Edits to a minibinder against a Streptomyces flavin reductase

The target is a flavin reductase from Streptomyces, or possibly one domain of it, and the binder has 75 residues.

Target sequence: MTVHTDTDAPPLTAEAFRSVFRHHAAGVAVVTAHAGRPAGFTATSLSSVAAAPPTLSFSMSTASSSWPVFREASHVGVHILAESQRDLAATFAAGGPDRFAAPTRWRRGPHGVPVLDGVLAWLVCRVEAAVPAGEHRLIVARALTVEPPSGGRPLLYHDRAYARLSEG

Starting design: NKKKKVSEYKVESIEAAKGKDGKLISLSKSMRIKVEADNDEEYKKLFEEADKIADEFLKEAEKETKKELEELLKQ

Backbone model:
Amino acid sequence: MTVHTDTDAPPLTAEAFRSVFRHHAAGVAVVTAHAGRPAGFTATSLSSVAAAPPTLSFSMSTASSSWPVFREASHVGVHILAESQRDLAATFAAGGPDRFAAPTRWRRGPHGVPVLDGVLAWLVCRVEAAVPAGEHRLIVARALTVEPPSGGRPLLYHDRAYARLSEG
Amino acid sequence: NKKKKVSEYKVESIEAAKGKDGKLISLSKSMRIKVEADNDEEYKKLFEEADKIADEFLKEAEKETKKELEELLKQ
Repeated sequence: MTVHTDTDAPPLTAEAFRSVFRHHAAGVAVVTAHAGRPAGFTATSLSSVAAAPPTLSFSMSTASSSWPVFREASHVGVHILAESQRDLAATFAAGGPDRFAAPTRWRRGPHGVPVLDGVLAWLVCRVEAAVPAGEHRLIVARALTVEPPSGGRPLLYHDRAYARLSEG
Repeated sequence: NKKKKVSEYKVESIEAAKGKDGKLISLSKSMRIKVEADNDEEYKKLFEEADKIADEFLKEAEKETKKELEELLKQ
């Protein structure tokens, strides 16, 4: 008794899908942009696509309050957060108009892109594509400028909680 | 709530070029902005005004530093 077909299965629920990805640990990044105003959001979807040419991707919802800025921006900032920066991650994950107010430390950097201080590493990138994926867009970008990485350990996200690497 | 809202940030334009001898010259211009307000509405208005000033600064600074750099490289 081994008969099954994909056409008879119920659609995968959002809950079931999310429960799988709760097991997928991720680094925590903040992505920024500026077009008429600065914007940014906390992302766990950052991926390195290729080293030559230096290419990365991340996704974001078109329902995000930041989407109007990202839609128009030609450049983005990508920040790898350090393990001590849980509060910074929370600030950019929350809704609200004052992500760039104190205590956030930042500057308008290359191409006018907001750059956050004290992160493990950051890149300024040129946007090359925004690929539709339902209500989301997969942004593909070419890295142009890097700040040399500082020493330190990354902020992680796993099972709906921030985490860190264990002491070795 | 009576908490003041503050944003303080640097705005920086950097341009670099290589001369015929391959040596790098870079020029930069920057300013610092601080916005402080007693409430969210005032903060938003002041931040937007400051951000426009930052945009204007970046446009002019980029143009100025490129021109100055080109003149330095002409001997």

The site comprises target strand residues, including His34, Pro38, Trp106, Arg107 and Arg108, and a loop running from Pro97 to Ala102. The binder meets it with its first strand and first helix. All structures and outcomes here are computed, and none has been tested experimentally. Each step edits the working design, the best so far, and is compared with it. Edited positions always belong to the binder.

Step 1. K5Y, K10M and V11N alter the first strand. Lys5 forms a salt bridge with target Asp98, while Lys10 makes a backbone hydrogen bond with target Arg108 and Val11 packs against that arginine. The variant ranks far worse and is dropped. The pose shifts, and although Met10 and Asn11 keep the Arg108 contacts, Tyr5 finds no stable partner. Losing the charge pair may contribute, but the edits cannot be separated.

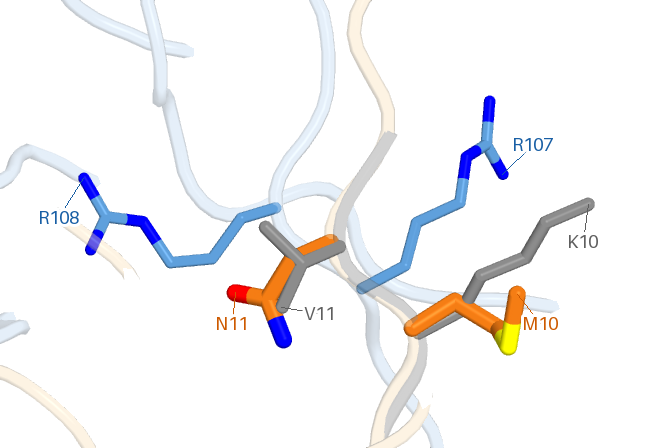
K10M and V11N near target Arg107 and Arg108, with old side chains in gray, new ones in orange and target residues in blue. In every panel, a dashed line is a polar contact in that particular model; only those that persist from model to model count as bonds in the text.

Step 2. K5N and E12W replace Lys5, the partner of target Asp98, and Glu12, which forms a salt bridge with target Arg107 and a backbone hydrogen bond with Arg108. This pair scores far below the working design and is set aside. The binder can no longer be placed with confidence, perhaps because neutral side chains replace both charge pairs along the strand.

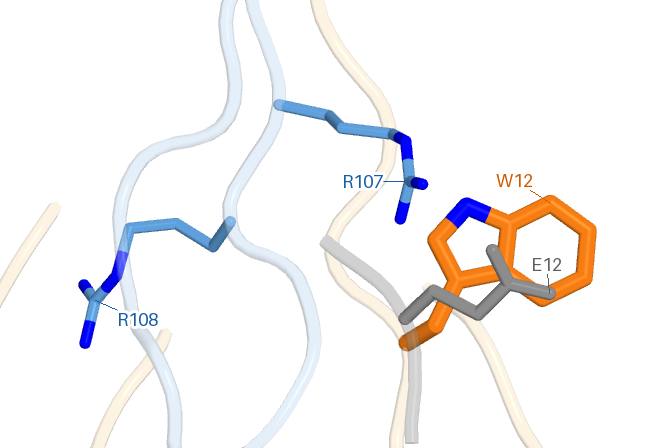
E12W, overlaid on the earlier pose, with target Arg107 and Arg108.

Step 3. K10A and Y43A shorten Lys10, which bonds to target Arg108 through its backbone, and Tyr43, a helix residue that grazes target Asp98, Phe100 and Ala101. Binding is predicted to weaken greatly, so neither edit is kept. No reliable pose emerges. The contacts explain little, since alanine can make the same backbone bond, though the tyrosine ring might support the binder's own fold.

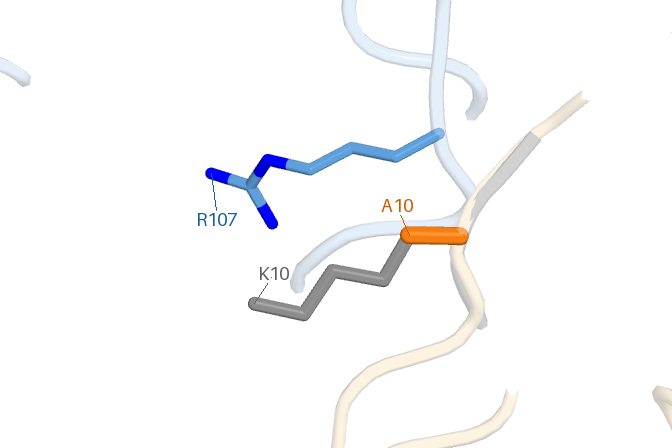
K10A beside target Arg107.

Step 4. V6A, F47Q and A54R come together. Val6 makes a backbone hydrogen bond with target Ala102, Phe47 packs against target Pro38 and Trp106, and Ala54 lies just within reach of target Arg108. The result ranks far worse and is discarded. Its placement is uncertain. Plausibly, polar glutamine covers the proline and tryptophan rings poorly, and Arg54 brings positive charge too near Arg108.

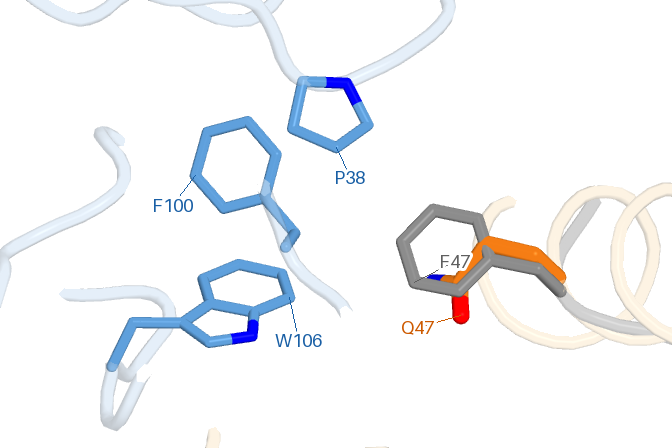
F47Q, overlaid on the earlier pose, with target Pro38, Phe100 and Trp106.

Step 5. Y9I and D51H change Tyr9, which lies against target Trp106 and Arg108, and Asp51, which hydrogen-bonds to target His34 and forms a salt bridge with Arg108. The variant is predicted to bind far worse and is not retained. No dependable pose is found. Arg108 would lose both an aromatic neighbor and a negative partner, and either loss could matter.

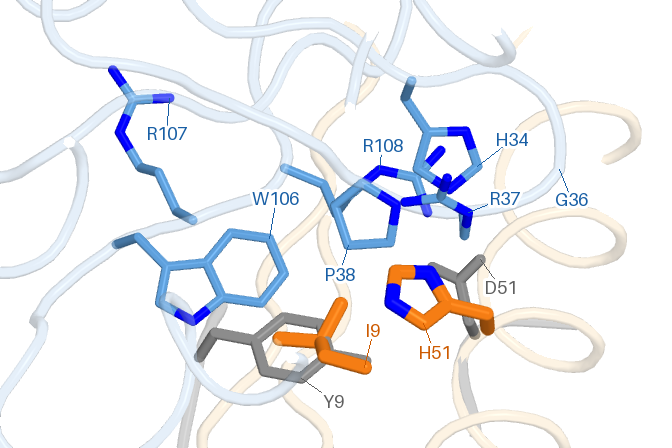
D51H and Y9I, overlaid on the earlier pose, near target His34, Trp106 and Arg108.

Step 6. S7I and Y9L put aliphatic side chains on the strand. Ser7 hydrogen-bonds to target Trp106 and the backbone of Phe100, and Tyr9 packs on Trp106 and Arg108. The working design stays, as the variant scores far below it. The binder has no well-defined position. Isoleucine lacks the serine hydroxyl, and leucine, like isoleucine at position 9 before it, may be a poor substitute for a flat ring.

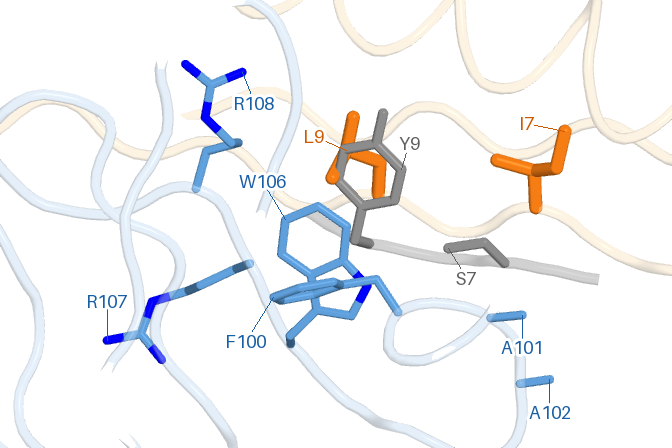
Y9L and S7I near target Phe100, Trp106 and Arg108.

Step 7. V6S and L58D replace Val6, whose backbone pairs with target Ala102, and Leu58, which rests against target Arg108. These edits are predicted to weaken binding greatly and are dropped. Yet Ser6 keeps the backbone bond, Asp58 forms a salt bridge with Arg108, and binder Ala54 now packs on it. The contacts do not account for the loss, although removing two hydrophobic side chains may cost more than a charge pair returns.

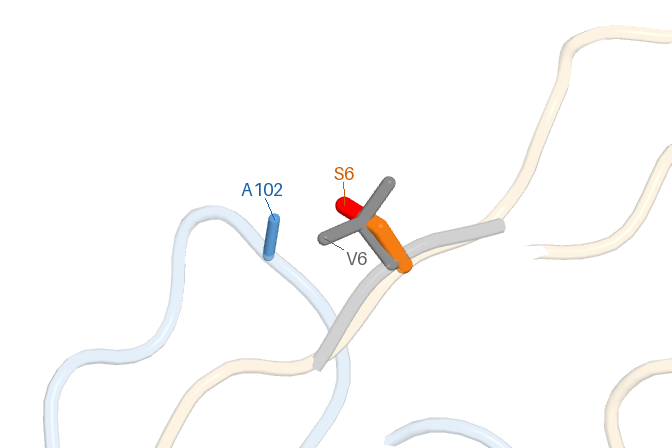
V6S beside target Ala102.

Step 8. K3N and K44R alter a loop lysine and a helix lysine, neither in lasting contact with the target. The variant ranks better and becomes the working design. Asn3 remains off the interface, but Arg44 packs against target Pro97 and Asp98 and forms a salt bridge with Asp98, on which binder Tyr43 now also packs. Fuller contact with this loop is the likely benefit, though K44R is not tested alone.

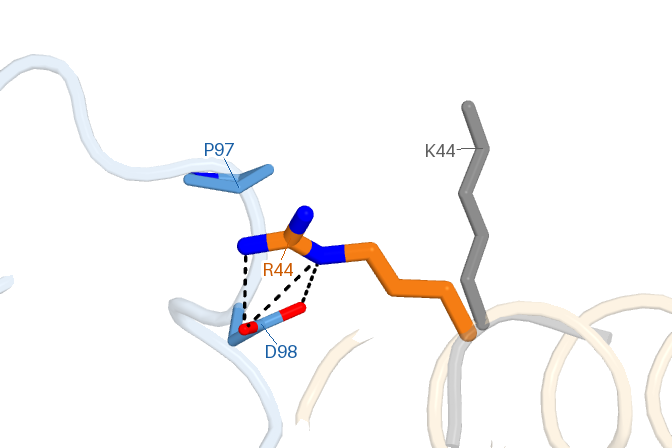
K44R with target Pro97 and Asp98.

Step 9. Y9N and E12P replace Tyr9, packed on target Trp106 and Arg108, and Glu12, which pairs with the Arg107 side chain and the Arg108 backbone. Predicted binding is far worse, and the edits are discarded. The pose becomes unreliable. Asparagine offers little packing surface, while proline has neither a charge nor a backbone NH and probably disrupts pairing between the strands.

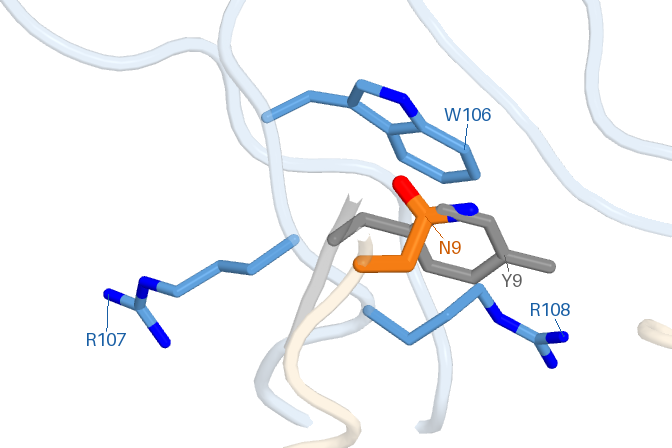
Y9N, overlaid on the earlier pose, with target Trp106, Arg107 and Arg108.

Step 10. K5L, R44K and L58Q change Lys5 and Arg44, both salt-bridged to target Asp98, and Leu58, which touches target Arg108. The combination scores far below the working design and is not kept. No pose is well supported. Lysine at 44 made no lasting contact in the starting design, so Asp98 may be left without either partner, while position 58 again turns polar.

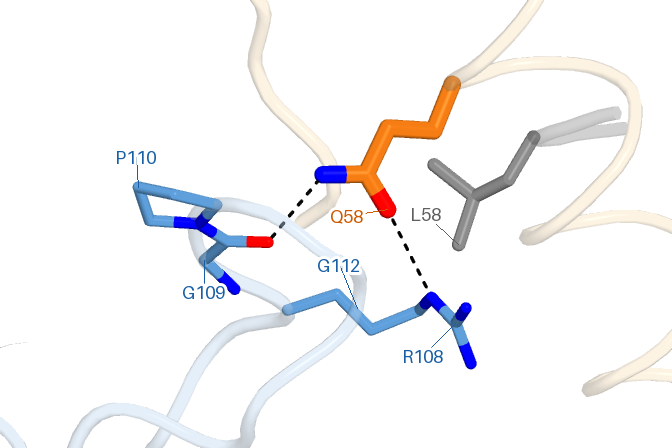
L58Q near target Arg108, Gly109, Pro110 and Gly112.

Step 11. V6W and S13A edit the first strand, where Val6 bonds to target Ala102 through its backbone and Ser13 has no regular target partner. The pair is predicted to strengthen binding and is carried forward. Trp6 preserves the backbone bond and also packs on Ala102, while Ala13 stays clear of the target. The broad indole ring probably helps by covering more surface, although alanine could contribute indirectly.

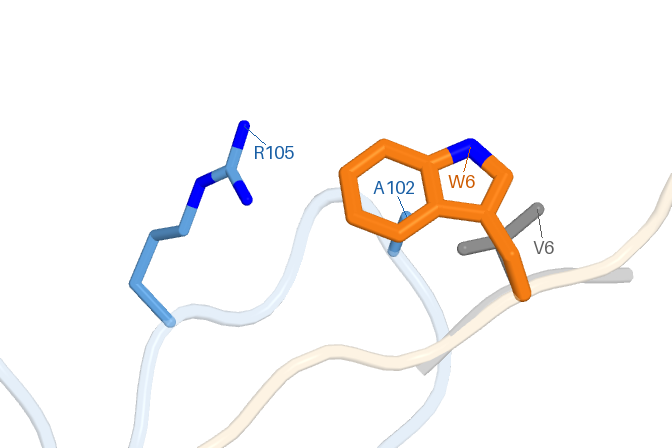
V6W with target Ala102 and Arg105.

Step 12. S26T and S28T each add a methyl group on the second strand, where neither serine engages the target. The variant ranks about level with the working design, which is retained. The threonines make no stable target contact either, consistent with conservative changes away from the interface.

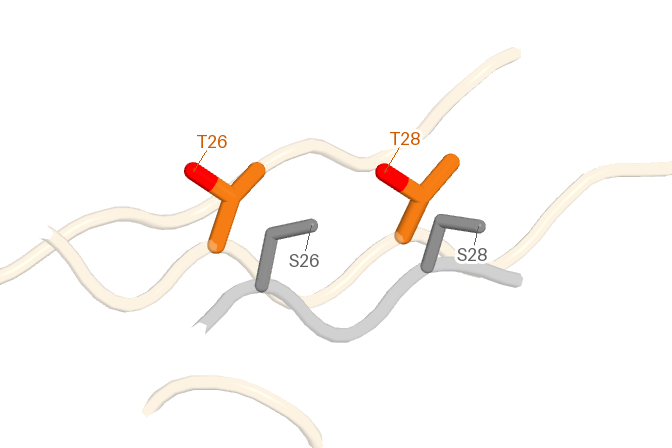
S26T and S28T, with no target residue near enough to draw.

Step 13. W6D, Y43S and D51W replace Trp6, which lies on target Ala102, Tyr43, which packs on target Asp98 and Ala101, and Asp51, the partner of target His34 and Arg108. The variant is predicted to bind far worse and is dropped. It cannot be positioned reliably. Two rings are lost along the target loop, and a bulky neutral residue replaces a small acid, so several causes are plausible.

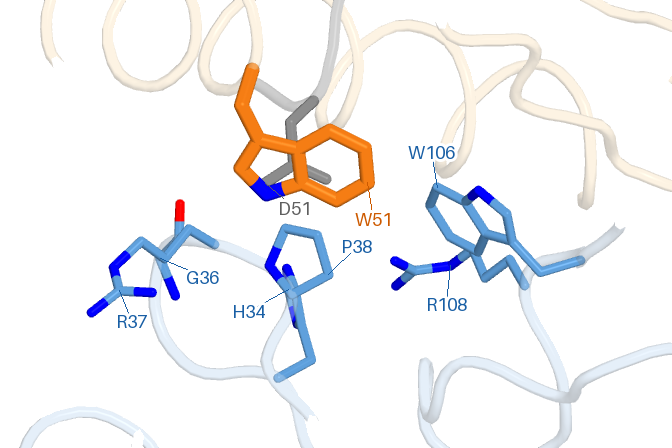
D51W near target His34, Pro38, Trp106 and Arg108.

Step 14. S7A and R44D remove the serine that hydrogen-bonds to target Phe100 and Trp106 and reverse the charge that pairs with target Asp98. This ranks worse, and the working design stands. Ala7 only brushes the loop, and Asp44 sits close to the like-charged Asp98. Binder Lys5 loses its packing on target Ala101, as does Tyr43 on Asp98 and Ala101. Lost hydrogen bonds and repulsion may both loosen the hold on the loop.

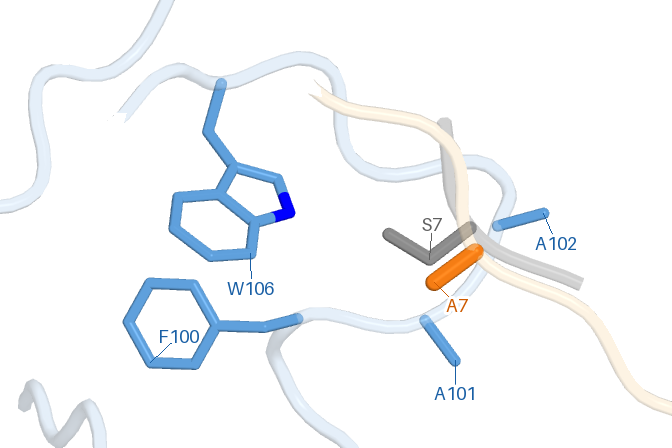
S7A with target Phe100, Ala101, Ala102 and Trp106.

Step 15. D51P and A54E fall in the helix, where Asp51 engages target His34 and Arg108, and Ala54 has only glancing contact with Arg108. The pair scores far below the working design and is set aside. No trustworthy pose results. Proline removes the carboxylate and probably distorts the helix, and a new acid at 54 apparently cannot compensate.

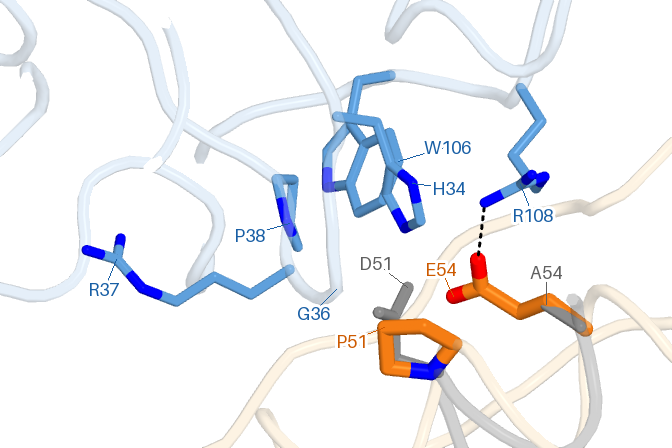
D51P and A54E, overlaid on the earlier pose, near target His34, Trp106 and Arg108.

Step 16. D40K, R44V and T65L also lie in the helix. Asp40 sits near the like-charged target Asp98, Arg44 packs on target Pro97 and pairs with Asp98, and Thr65 is off the interface. The variant is predicted to bind better and becomes the working design. Lys40 packs on Pro97 and Asp98, Val44 keeps the Pro97 contact, and Leu65 has no target partner. Binder Tyr43 gains a hydrogen bond to the target Ala101 backbone, while Lys5 gives up packing on Asp98 and Ala101 but keeps its salt bridge. Relief of repulsion at 40 may outweigh the lost arginine salt bridge, though no edit is isolated.

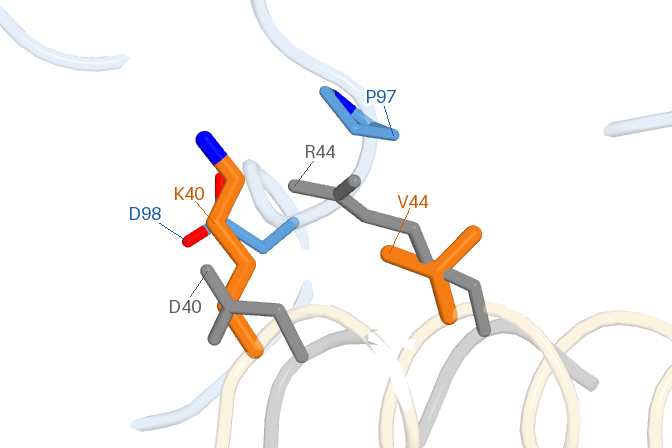
R44V and D40K with target Pro97 and Asp98.

Step 17. K5L and W6D replace Lys5, salt-bridged to target Asp98, and Trp6, which packs on and bonds to target Ala102. The variant ranks worse and is not adopted. Leu5 only skims Asp98 and Ala101, and Asp6 keeps just the backbone bond. Binder Lys40 also loses its packing on Asp98, and Tyr43 its bond to Ala101. Backbone pairing alone seems unable to replace the charge and the ring.

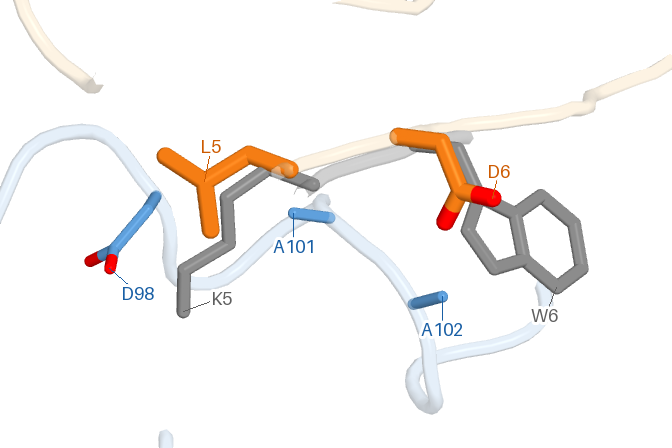
W6D and K5L with target Asp98, Ala101 and Ala102.

Step 18. D51E and D55E lengthen two helix aspartates that form salt bridges with target Arg108, Asp51 also packing on and hydrogen-bonding to target His34. The edits are predicted to weaken binding greatly and are dropped. Both salt bridges and the His34 hydrogen bond survive, but Glu51 packs on target Pro38 instead of His34. Binder Tyr43 loses its bond to target Ala101, and Phe47 its packing on target Phe100. The longer side chains may nudge the helix out of place.

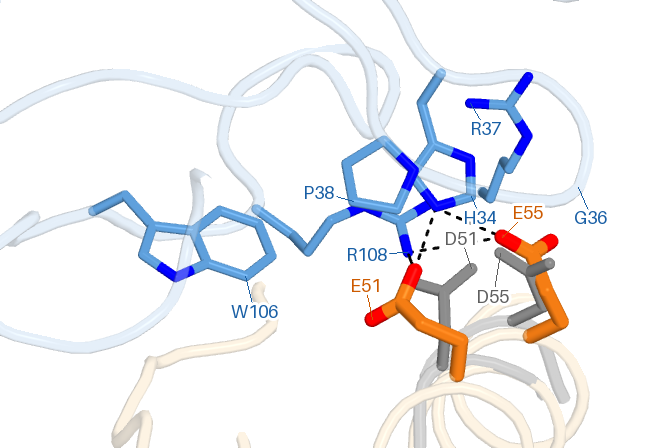
D51E and D55E near target His34, Pro38 and Arg108.

The best design overall comes from step 16 and carries K3N, V6W, S13A, D40K, K44V and T65L. It ranks far better than the start, and its interface is predicted with confidence.

Final design: NKNKKWSEYKVEAIEAAKGKDGKLISLSKSMRIKVEADNKEEYVKLFEEADKIADEFLKEAEKELKKELEELLKQ

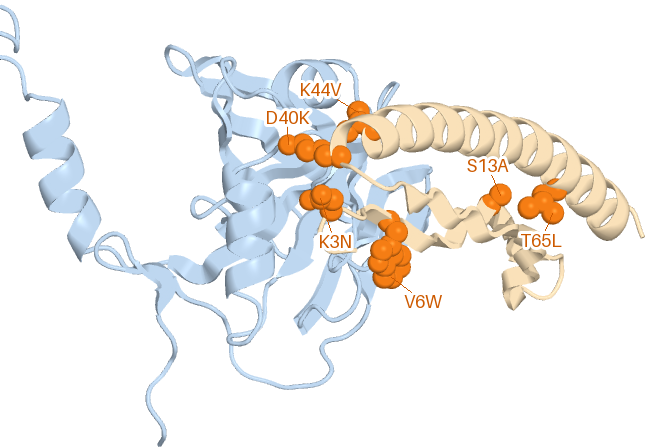
The final complex, with the target in pale blue, the binder in pale orange and side chains that differ from the start as orange spheres.

For this target, the predictions favor a binder strand that pairs with the target backbone at Ala102 and Arg108, through positions 6, 10 and 12. Along it, they favor lysine at 5 for target Asp98, a large ring at 6 over Ala102, serine at 7 for Phe100 and Trp106, and tyrosine at 9 against Trp106 and Arg108, with valine at 11 also touching that arginine.

On the helix, the preferred arrangement has Lys40, Tyr43 and Val44 covering the target loop from Pro97 to Ala101, Phe47 against target Pro38, Phe100 and Trp106, and short acids at 51 and 55 facing Arg108, with Asp51 also reaching His34. Because edits come in groups, these individual preferences remain inferences. The predictions argue against acids near target Asp98, proline in the contacting strand or helix, loss of the interface rings, polar replacements for Leu58, and lengthening both aspartates, even when their salt bridges persist.